The target was a bacterial glyoxalase, possibly a single domain of the protein. Its binding site spanned a set of strands and the loops and helices beside them, mixing hydrophobic patches with acidic side chains and exposed backbone.

Target sequence: MIIGLGHVAYKVKDLDESLEFYCGKLGLKEAFRLNHENGELMLVYLKVVEGQFIELFPGGIDKGKDEDERIGFKHLCLHVDDIFATLEELKKRGLEIKGQPMMGADGNYQYWIEDPDGNRIELMQIMPGSLQDKAKEL

Starting nanobody: QGQLVESGGGLVQPGGSLRLSCADAGDTFYPKRTAWYRQAPGKERELVARINTVGYLNYADFVKGRFTISRDNAKSTLYLQMNSLKPEDTAMYYCARTDLALGGRRYWGQGTRVTVSA

Predicted complex (target, then binder):
């Protein structure tokens, strides 16, 4: 039986830039690294919360193709405790933050950011009585 | 909503330079990705350069340091400085805005033509 979401993985163009974003800006903690047998770095795991990770693989290639219209993985959603306070902190840490969170159709506050490679990230504050909040009783 | 107008295209010789501008009269408060795309005759539209919603820059591999994207948020204007132009850069150049907070809706300009002729 499925017991939860474990991790998501990205292949990134510049690992140091991605680490500065996920760890330096978002505050994630590096959990561990693995190397290939030849000693070259294979991957890095970042802890989000207990039992949930983001995995980064170096050596990504951007071919200049428009990815917004492609079938496939679209975005990562990260839950936040207070979206307004989170955006203020991200702005202090150097992200360009404009506008305000929006109330989505599911009844939650959302704000969209991107990592350095253009991967879409939805920040979401789960509100009492939202569709997702109610769905936890399924 | 979003009225994107490109300018600055023209005919140049190989090795020349152009500066493209894109004015966005319909700019909003929402987080947005801004980008330049190009389309040569008979080819698919392709990304040239992007400034994402939080300020990171991405360039297509073929740019190789020749082009520089910038954004003036106070003027709602996106720029593309193109240097060392090559015949293969000949295309219609489009600016685009993606309002990620609005479900990823994308708006396109009408395009400005760039011709690099030996």
């Amino acid at each position: 039986m499925i017991i939860g979401l474990g991790h998501v993985a990205y292949k990134v163009k510049d690992l140091d830039e991605s680490l500065e974003f996920y760890c330096g800006k978002l505050g994630l903690k590096e959990a561990f690294r693995l190397n290939h047998e030849n000693g070259e770095l294979m991957l890095v795991y970042l802890k989000v919360v207990e039992g949930q990770f983001i995995e980064l693989f170096p050596g990504g290639i951007d071919k200049g193709k428009d990815e917004d219209e492609r079938i496939g993985f679209k975005h990562l959603c990260l839950h936040v405790d207070d979206i307004f306070a989170t955006l203020e902190e991200l702005k202090k840490r150097g992200l360009e933050i404009k506008g305000q969170p929006m109330m989505g159709a599911d009844g939650n506050y959302q704000y969209w950011i991107e990592d350095p490679d253009g991967n879409r990230i939805e920040l979401m504050q789960i509100m009492p009585g939202s569709l997702q909040d109610k769905a936890k009783e399924l | 909503q979003g009225q994107l107008v490109e300018s600055g295209g023209g005919l140049v010789q190989p090795g020349g330079s152009l500066r493209l501008s894109c004015a966005d009269a319909g700019d909003t408060f929402y987080p947005k990705r801004t980008a330049w795309y190009r389309q040569a005759p008979g080819k698919e539209r392709e990304l040239v350069a992007r400034i994402n919603t939080v300020g990171y820059l991405n360039y297509a591999d073929f740019v190789k340091g020749r082009f520089t994207i910038s954004r003036d948020n106070a003027k709602s204007t996106l720029y593309l400085q193109m240097n060392s132009l090559k015949p293969e850069d000949t295309a219609m150049y489009y600016c685009a805005r993606t309002d990620l907070a609005l479900g990823g809706r994308r708006y396109w300009g009408q395009g400005t033509r760039v011709t690099v002729s030996a």

At the start, the binder's CDR1 lay against target Met102 and Tyr111, CDR2 against the stretch from Ile113 to Pro116, and CDR3 against Trp112 and Arg120. All structures and outcomes here were computed, and none was measured in an experiment. Mutations always refer to the binder.

## Trial 1: Y56M

Consider Y56M, which was predicted to worsen binding. In CDR2, Tyr56 had rested against target Glu17, Phe21 and Pro116. A flexible methionine may have replaced its flat ring poorly, although the variant could not be placed reliably.

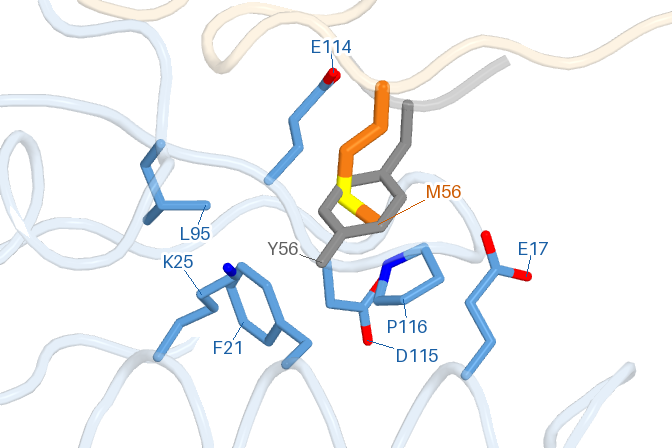
Y56M is shown near target Glu17, Phe21 and Pro116, with the old side chain gray, the new one orange and target residues blue. The close-ups each come from a single predicted structure, whose polar contacts are dashed; only those that persist from model to model count as bonds in the text.

## Trial 2: K32R+T53S+Y56N

Against the working design, still the starting sequence, K32R+T53S+Y56N lost on predicted binding. Arginine kept a positive charge where CDR1 had approached target Lys98, serine trimmed a threonine that had hydrogen-bonded to target Glu114, and asparagine removed the ring at 56. With no dependable pose, the blame could not be divided.

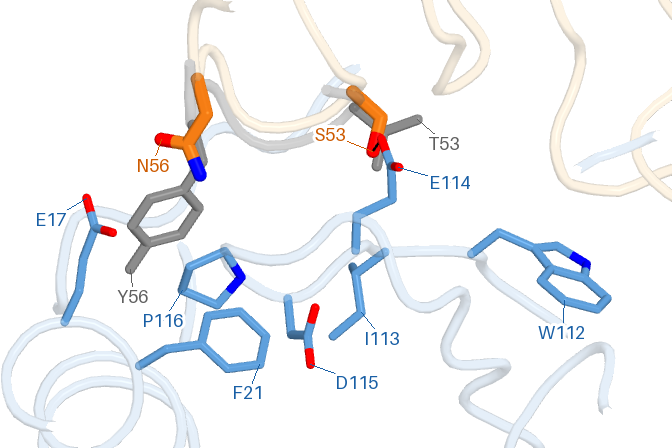
T53S+Y56N is shown with target Phe21, Glu114 and Pro116.

## Trial 3: K32Y+V54Y+L100Y

As I read the prediction, K32Y+V54Y+L100Y was a large loss for binding. Binder Val54 had nestled against target Leu95 and Ile113, and binder Leu100 against Trp112, Glu114 and Arg120. Tyrosine may have been too bulky at either spot, but the variant's placement was uncertain.

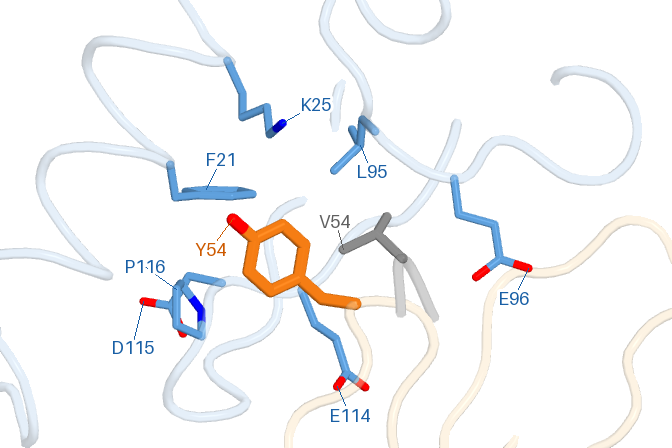
V54Y is shown with target Phe21, Leu95 and Glu96.

## Trial 4: G55H

In the model, G55H made the binder less sticky toward the target. Gly55 of CDR2 had only grazed target Glu96, and the variant had no trustworthy pose, so contacts explained little. The loop may have needed glycine's small size or backbone freedom.

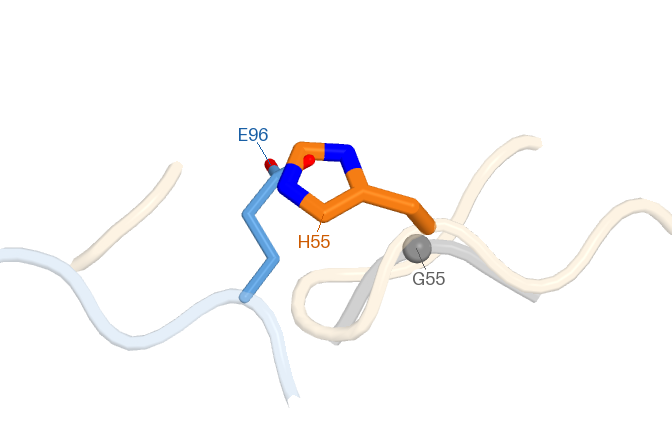
G55H is shown near target Glu96, with the variant laid onto the earlier design's pose.

## Trial 5: K32Y+T53V+L100F

Consider K32Y+T53V+L100F, which left predicted binding about the same and was not kept. Binder Tyr32 found no steady partner. Binder Val53 gave up the side-chain hydrogen bond to target Glu114, but kept the backbone one and leaned on Ile113 and Glu114. Binder Phe100 met the same residues as leucine, suggesting room for a nonpolar ring.

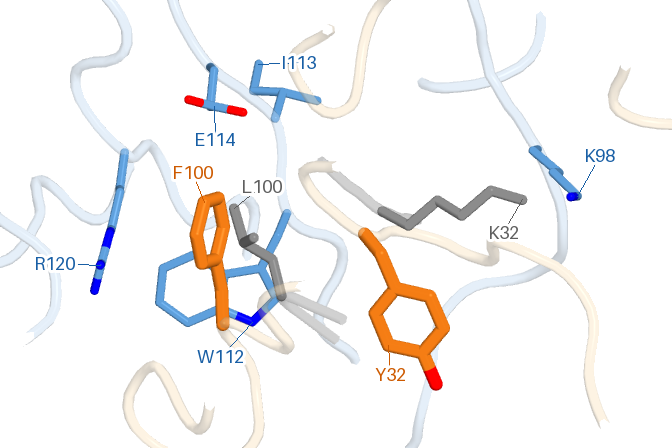
K32Y+L100F is shown with target Lys98, Trp112 and Arg120.

## Trial 6: K32Y+T53Y+A101I

Against the working design, K32Y+T53Y+A101I lost on computed binding. Binder Thr53 had bonded to target Glu114, and Ala101 of CDR3 had touched target Met102. Larger side chains may have crowded either contact, though no reliable pose confirmed this.

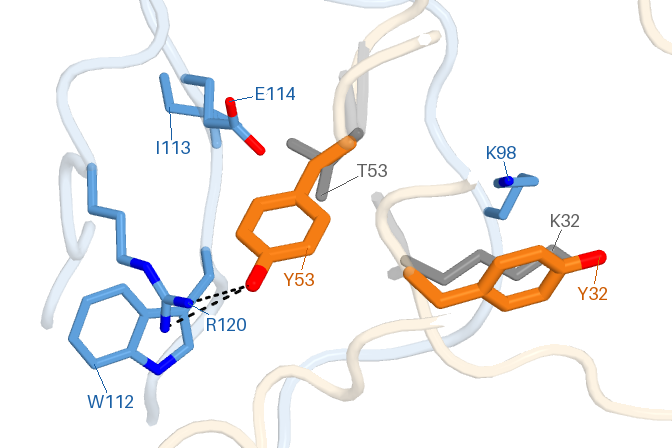
K32Y+T53Y is shown with target Lys98, Ile113 and Glu114.

## Trial 7: A101Y+R106E

To my eye, A101Y+R106E was a plain loss for predicted binding. Arg106 of CDR3 had formed salt bridges with target Asp66 and Asp68, which would probably repel a glutamate. The pose was unresolved, however, and the bulk added at 101 could also have contributed.

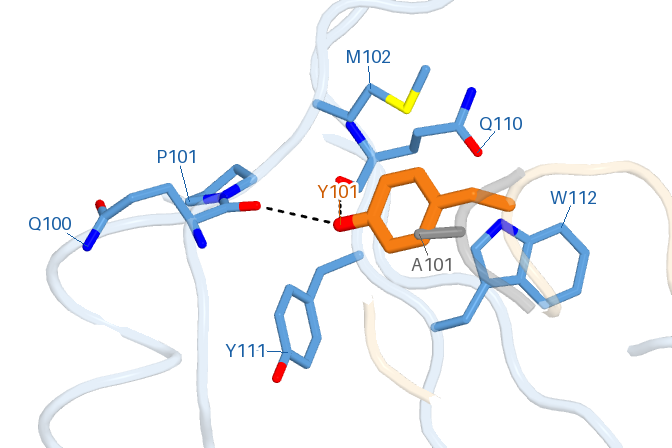
A101Y is shown with target Met102, Gln110 and Trp112.

## Trial 8: V54N

V54N rendered the modelled binder stickier, and this variant became the working design. Valine had touched target Leu95 and Ile113 and shared a backbone hydrogen bond with Glu96. Asparagine kept that packing while bonding to the backbones of both Glu96 and Glu114, so its compact amide appeared to bridge two target segments.

Elsewhere, binder Arg50, Gly55 and Tyr59 gained hydrogen bonds to target Asp117, Glu96 and Lys13, respectively. Binder Lys32 no longer sat near the like charge of target Lys98, while binder Asn73 lost its bond to Glu96.

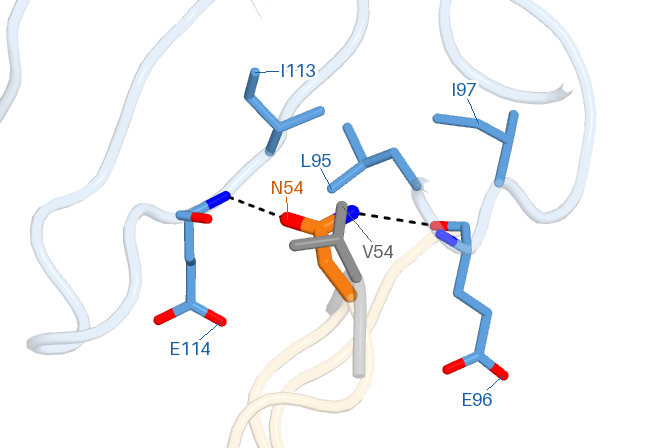
V54N is shown with target Leu95, Glu96, Ile113 and Glu114.

## Trial 9: N54H+G103E+R106D

Take N54H+G103E+R106D, which was predicted to weaken binding. It replaced the bridging amide at 54 and the arginine that had paired with target Asp66, Asp68 and Glu69, and it gave CDR3 two more acids. Either lost bonds or repulsion could have been responsible, and no convincing pose emerged to separate them.

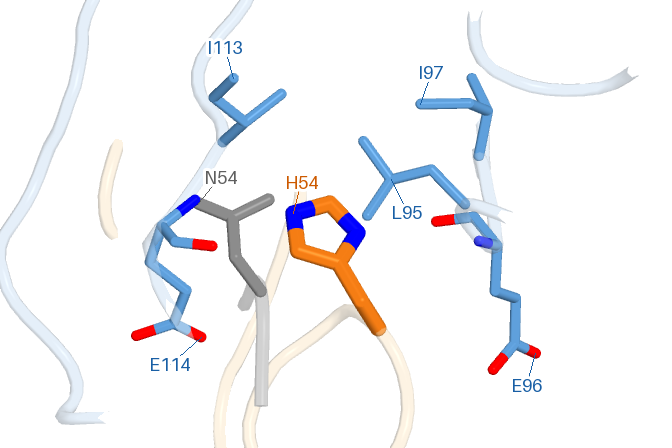
N54H is shown with target Leu95, Glu96 and Glu114.

## Trial 10: Y56N+L100H

Compared with the working design, Y56N+L100H lost heavily on predicted binding. Binder Tyr56 had covered target Phe21 and Pro116, and binder Leu100 had lain against Trp112. Making both more polar plausibly weakened two hydrophobic contacts at once, although the new arrangement remained uncertain.

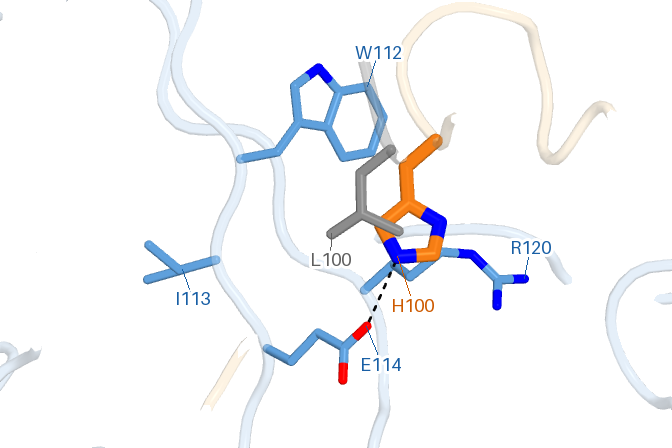
L100H is shown with target Trp112, Glu114 and Arg120.

## Trial 11: G103I

The way I saw it, G103I was a non-event for computed binding, and it was not kept. Like glycine, isoleucine at this CDR3 position only brushed target Arg120. A hydrogen bond from binder Thr98 to target Asp68 disappeared at no evident cost.

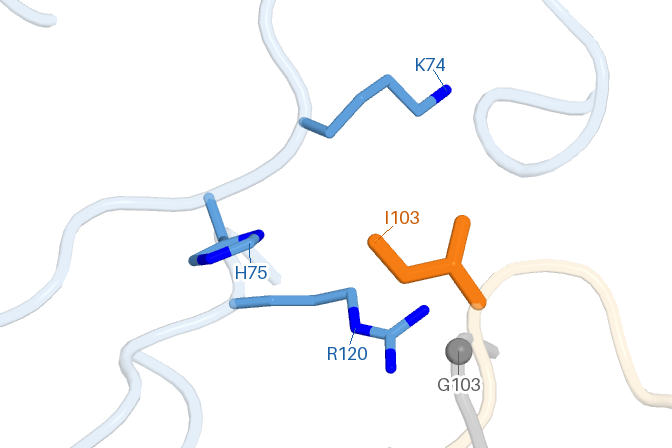
G103I is shown with target Lys74, His75 and Arg120.

## Trial 12: K32Y+A101P+G103I

In the prediction, K32Y+A101P+G103I made the binder stickier, and all three mutations joined V54N in the working design. Binder Ala101 had only skimmed target Met102, Gln110 and Trp112, whereas proline settled against Trp112 and may have stiffened CDR3. Neither Tyr32 nor Ile103 of the binder held a steady contact. That made proline a plausible contributor, but it was never tested alone.

Binder Pro31, Asn58 and Leu100 also gained packing with target Lys98, Asp117 and Ile113, respectively. Binder Tyr30 let go of target Met102, and binder Thr98 lost its bond to Asp68.

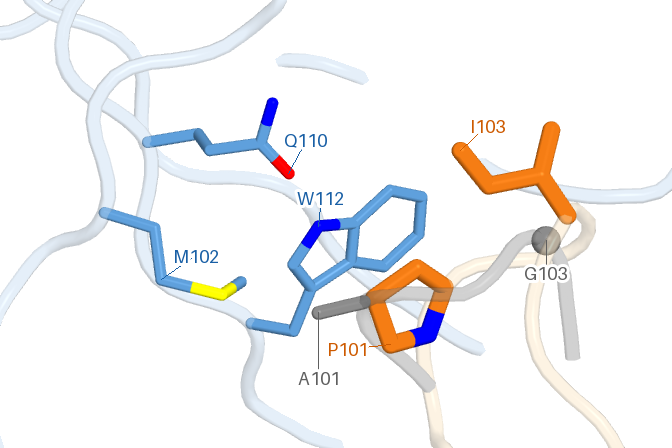
A101P+G103I is shown with target Met102, Gln110 and Trp112.

## Trial 13: R50N+Y56W

Consider R50N+Y56W, which sharply worsened predicted binding. Arg50 of CDR2 had reached the backbone of target Asp117, perhaps too far for asparagine. Tryptophan kept position 56 aromatic but may have been oversized beside target Phe21 and Pro116. Without a credible pose, both explanations stayed open.

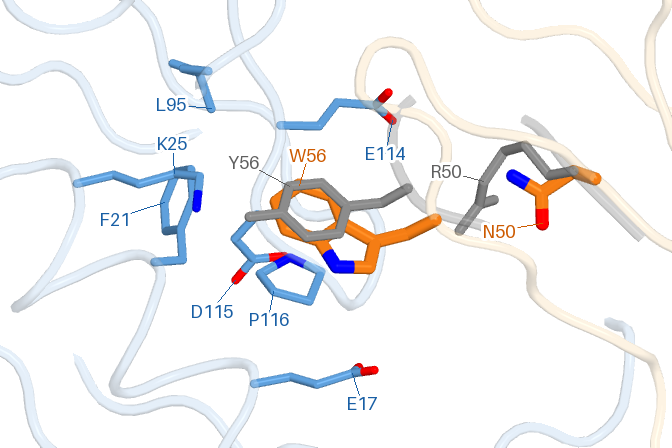
R50N+Y56W is shown with target Glu17, Phe21 and Pro116.

## Trial 14: F29Y+Y56P

Against the working design, F29Y+Y56P fell far behind on modelled binding. Phe29 of CDR1 had made no lasting contact, so suspicion fell on proline, which removed the ring facing target Phe21 and could have distorted CDR2. The variant could not be positioned with confidence.

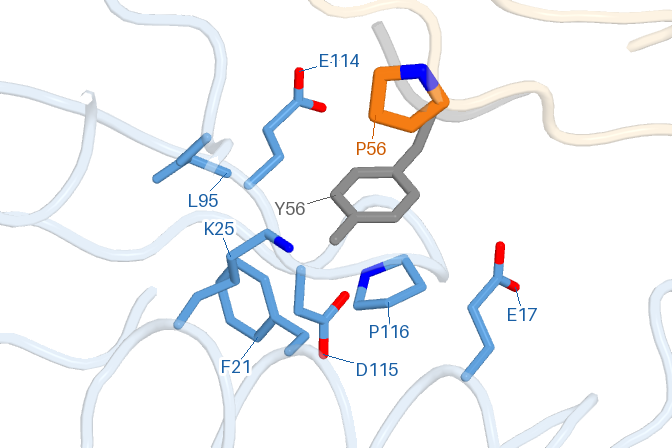
Y56P is shown near target Glu17, Phe21 and Pro116, with the variant laid onto the earlier design's pose.

## Trial 15: F29D+L102N

By my reading, F29D+L102N was a gain for predicted binding, and both mutations were carried forward. Binder Asp29 lightly touched target Lys98 and Gly99, where its charge may have complemented the lysine. In CDR3, Leu102 had rested on target Lys74 and Arg120. Asparagine kept Lys74, exchanged Arg120 for Trp112 and added a hydrogen bond to His75, which leucine's side chain could not offer.

Binder Tyr30 regained target Met102, and binder Pro31 shifted from Lys98 to Tyr111. Binder Thr53 traded its side-chain bond to Glu114 for packing with Ile113. Neither mutation could be credited alone.

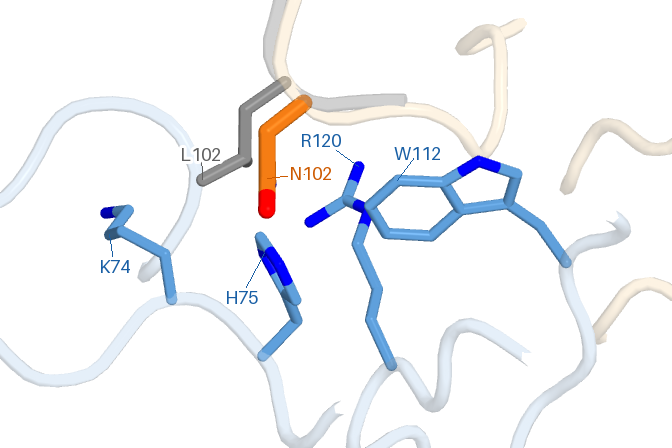
L102N is shown with target Lys74, His75, Trp112 and Arg120.

## Trial 16: N54V

In the model, N54V left the binder far less sticky, so asparagine stayed. Valine touched target Leu95 and Ile113 and bonded to Glu96 through its backbone, but the link to the Glu114 backbone was gone. Binder Tyr37, Arg50 and Thr53 also lost contacts with target Asp66, Asp117 and Ile113, respectively. A salt bridge from binder Arg71 to Glu96 evidently did not compensate.

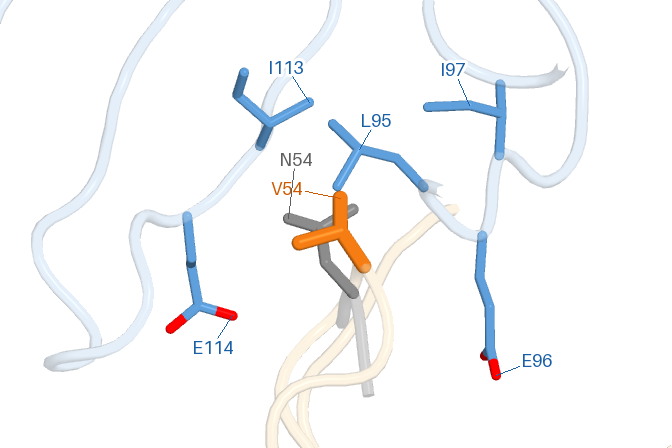
N54V is shown with target Leu95, Glu96, Ile113 and Glu114.

## The final design and the target's preferences

The best design came from trial 15 and carried F29D+K32Y+V54N+A101P+L102N+G103I. It was predicted to bind far better than the start, with moderate confidence in the interface.

Final sequence: QGQLVESGGGLVQPGGSLRLSCADAGDTDYPYRTAWYRQAPGKERELVARINTNGYLNYADFVKGRFTISRDNAKSTLYLQMNSLKPEDTAMYYCARTDLPNIGRRYWGQGTRVTVSA

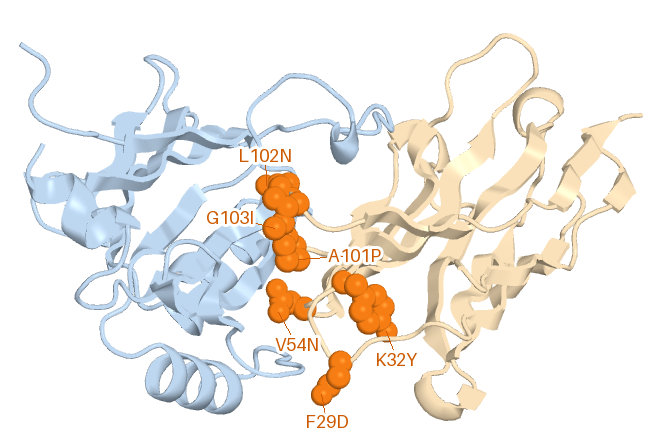
The whole final complex is shown with the target pale blue, the binder pale orange and side chains that differ from the start as orange spheres.

The predictions most clearly favored two CDR2 residues, each tested alone: asparagine at 54, bonding to the backbone of target Glu96 and Glu114, and tyrosine at 56, against Glu17, Phe21 and Pro116. Glycine was preferred to histidine between them.

In CDR3, where the evidence came mostly from combined mutations, they favored a nonpolar side chain at 100, proline at 101 and a small amide at 102, all gathered around target Trp112. Binder Arg106 faced the target's acidic Asp66, Asp68 and Glu69, while binder Arg33, never mutated, paired with Asp68 and Glu114.

The predictions argued against replacing binder Asn54 or Tyr56. More tentatively, they disfavored acids at 106, polar rings at 100, and bulky side chains at 101 or tyrosine at 53.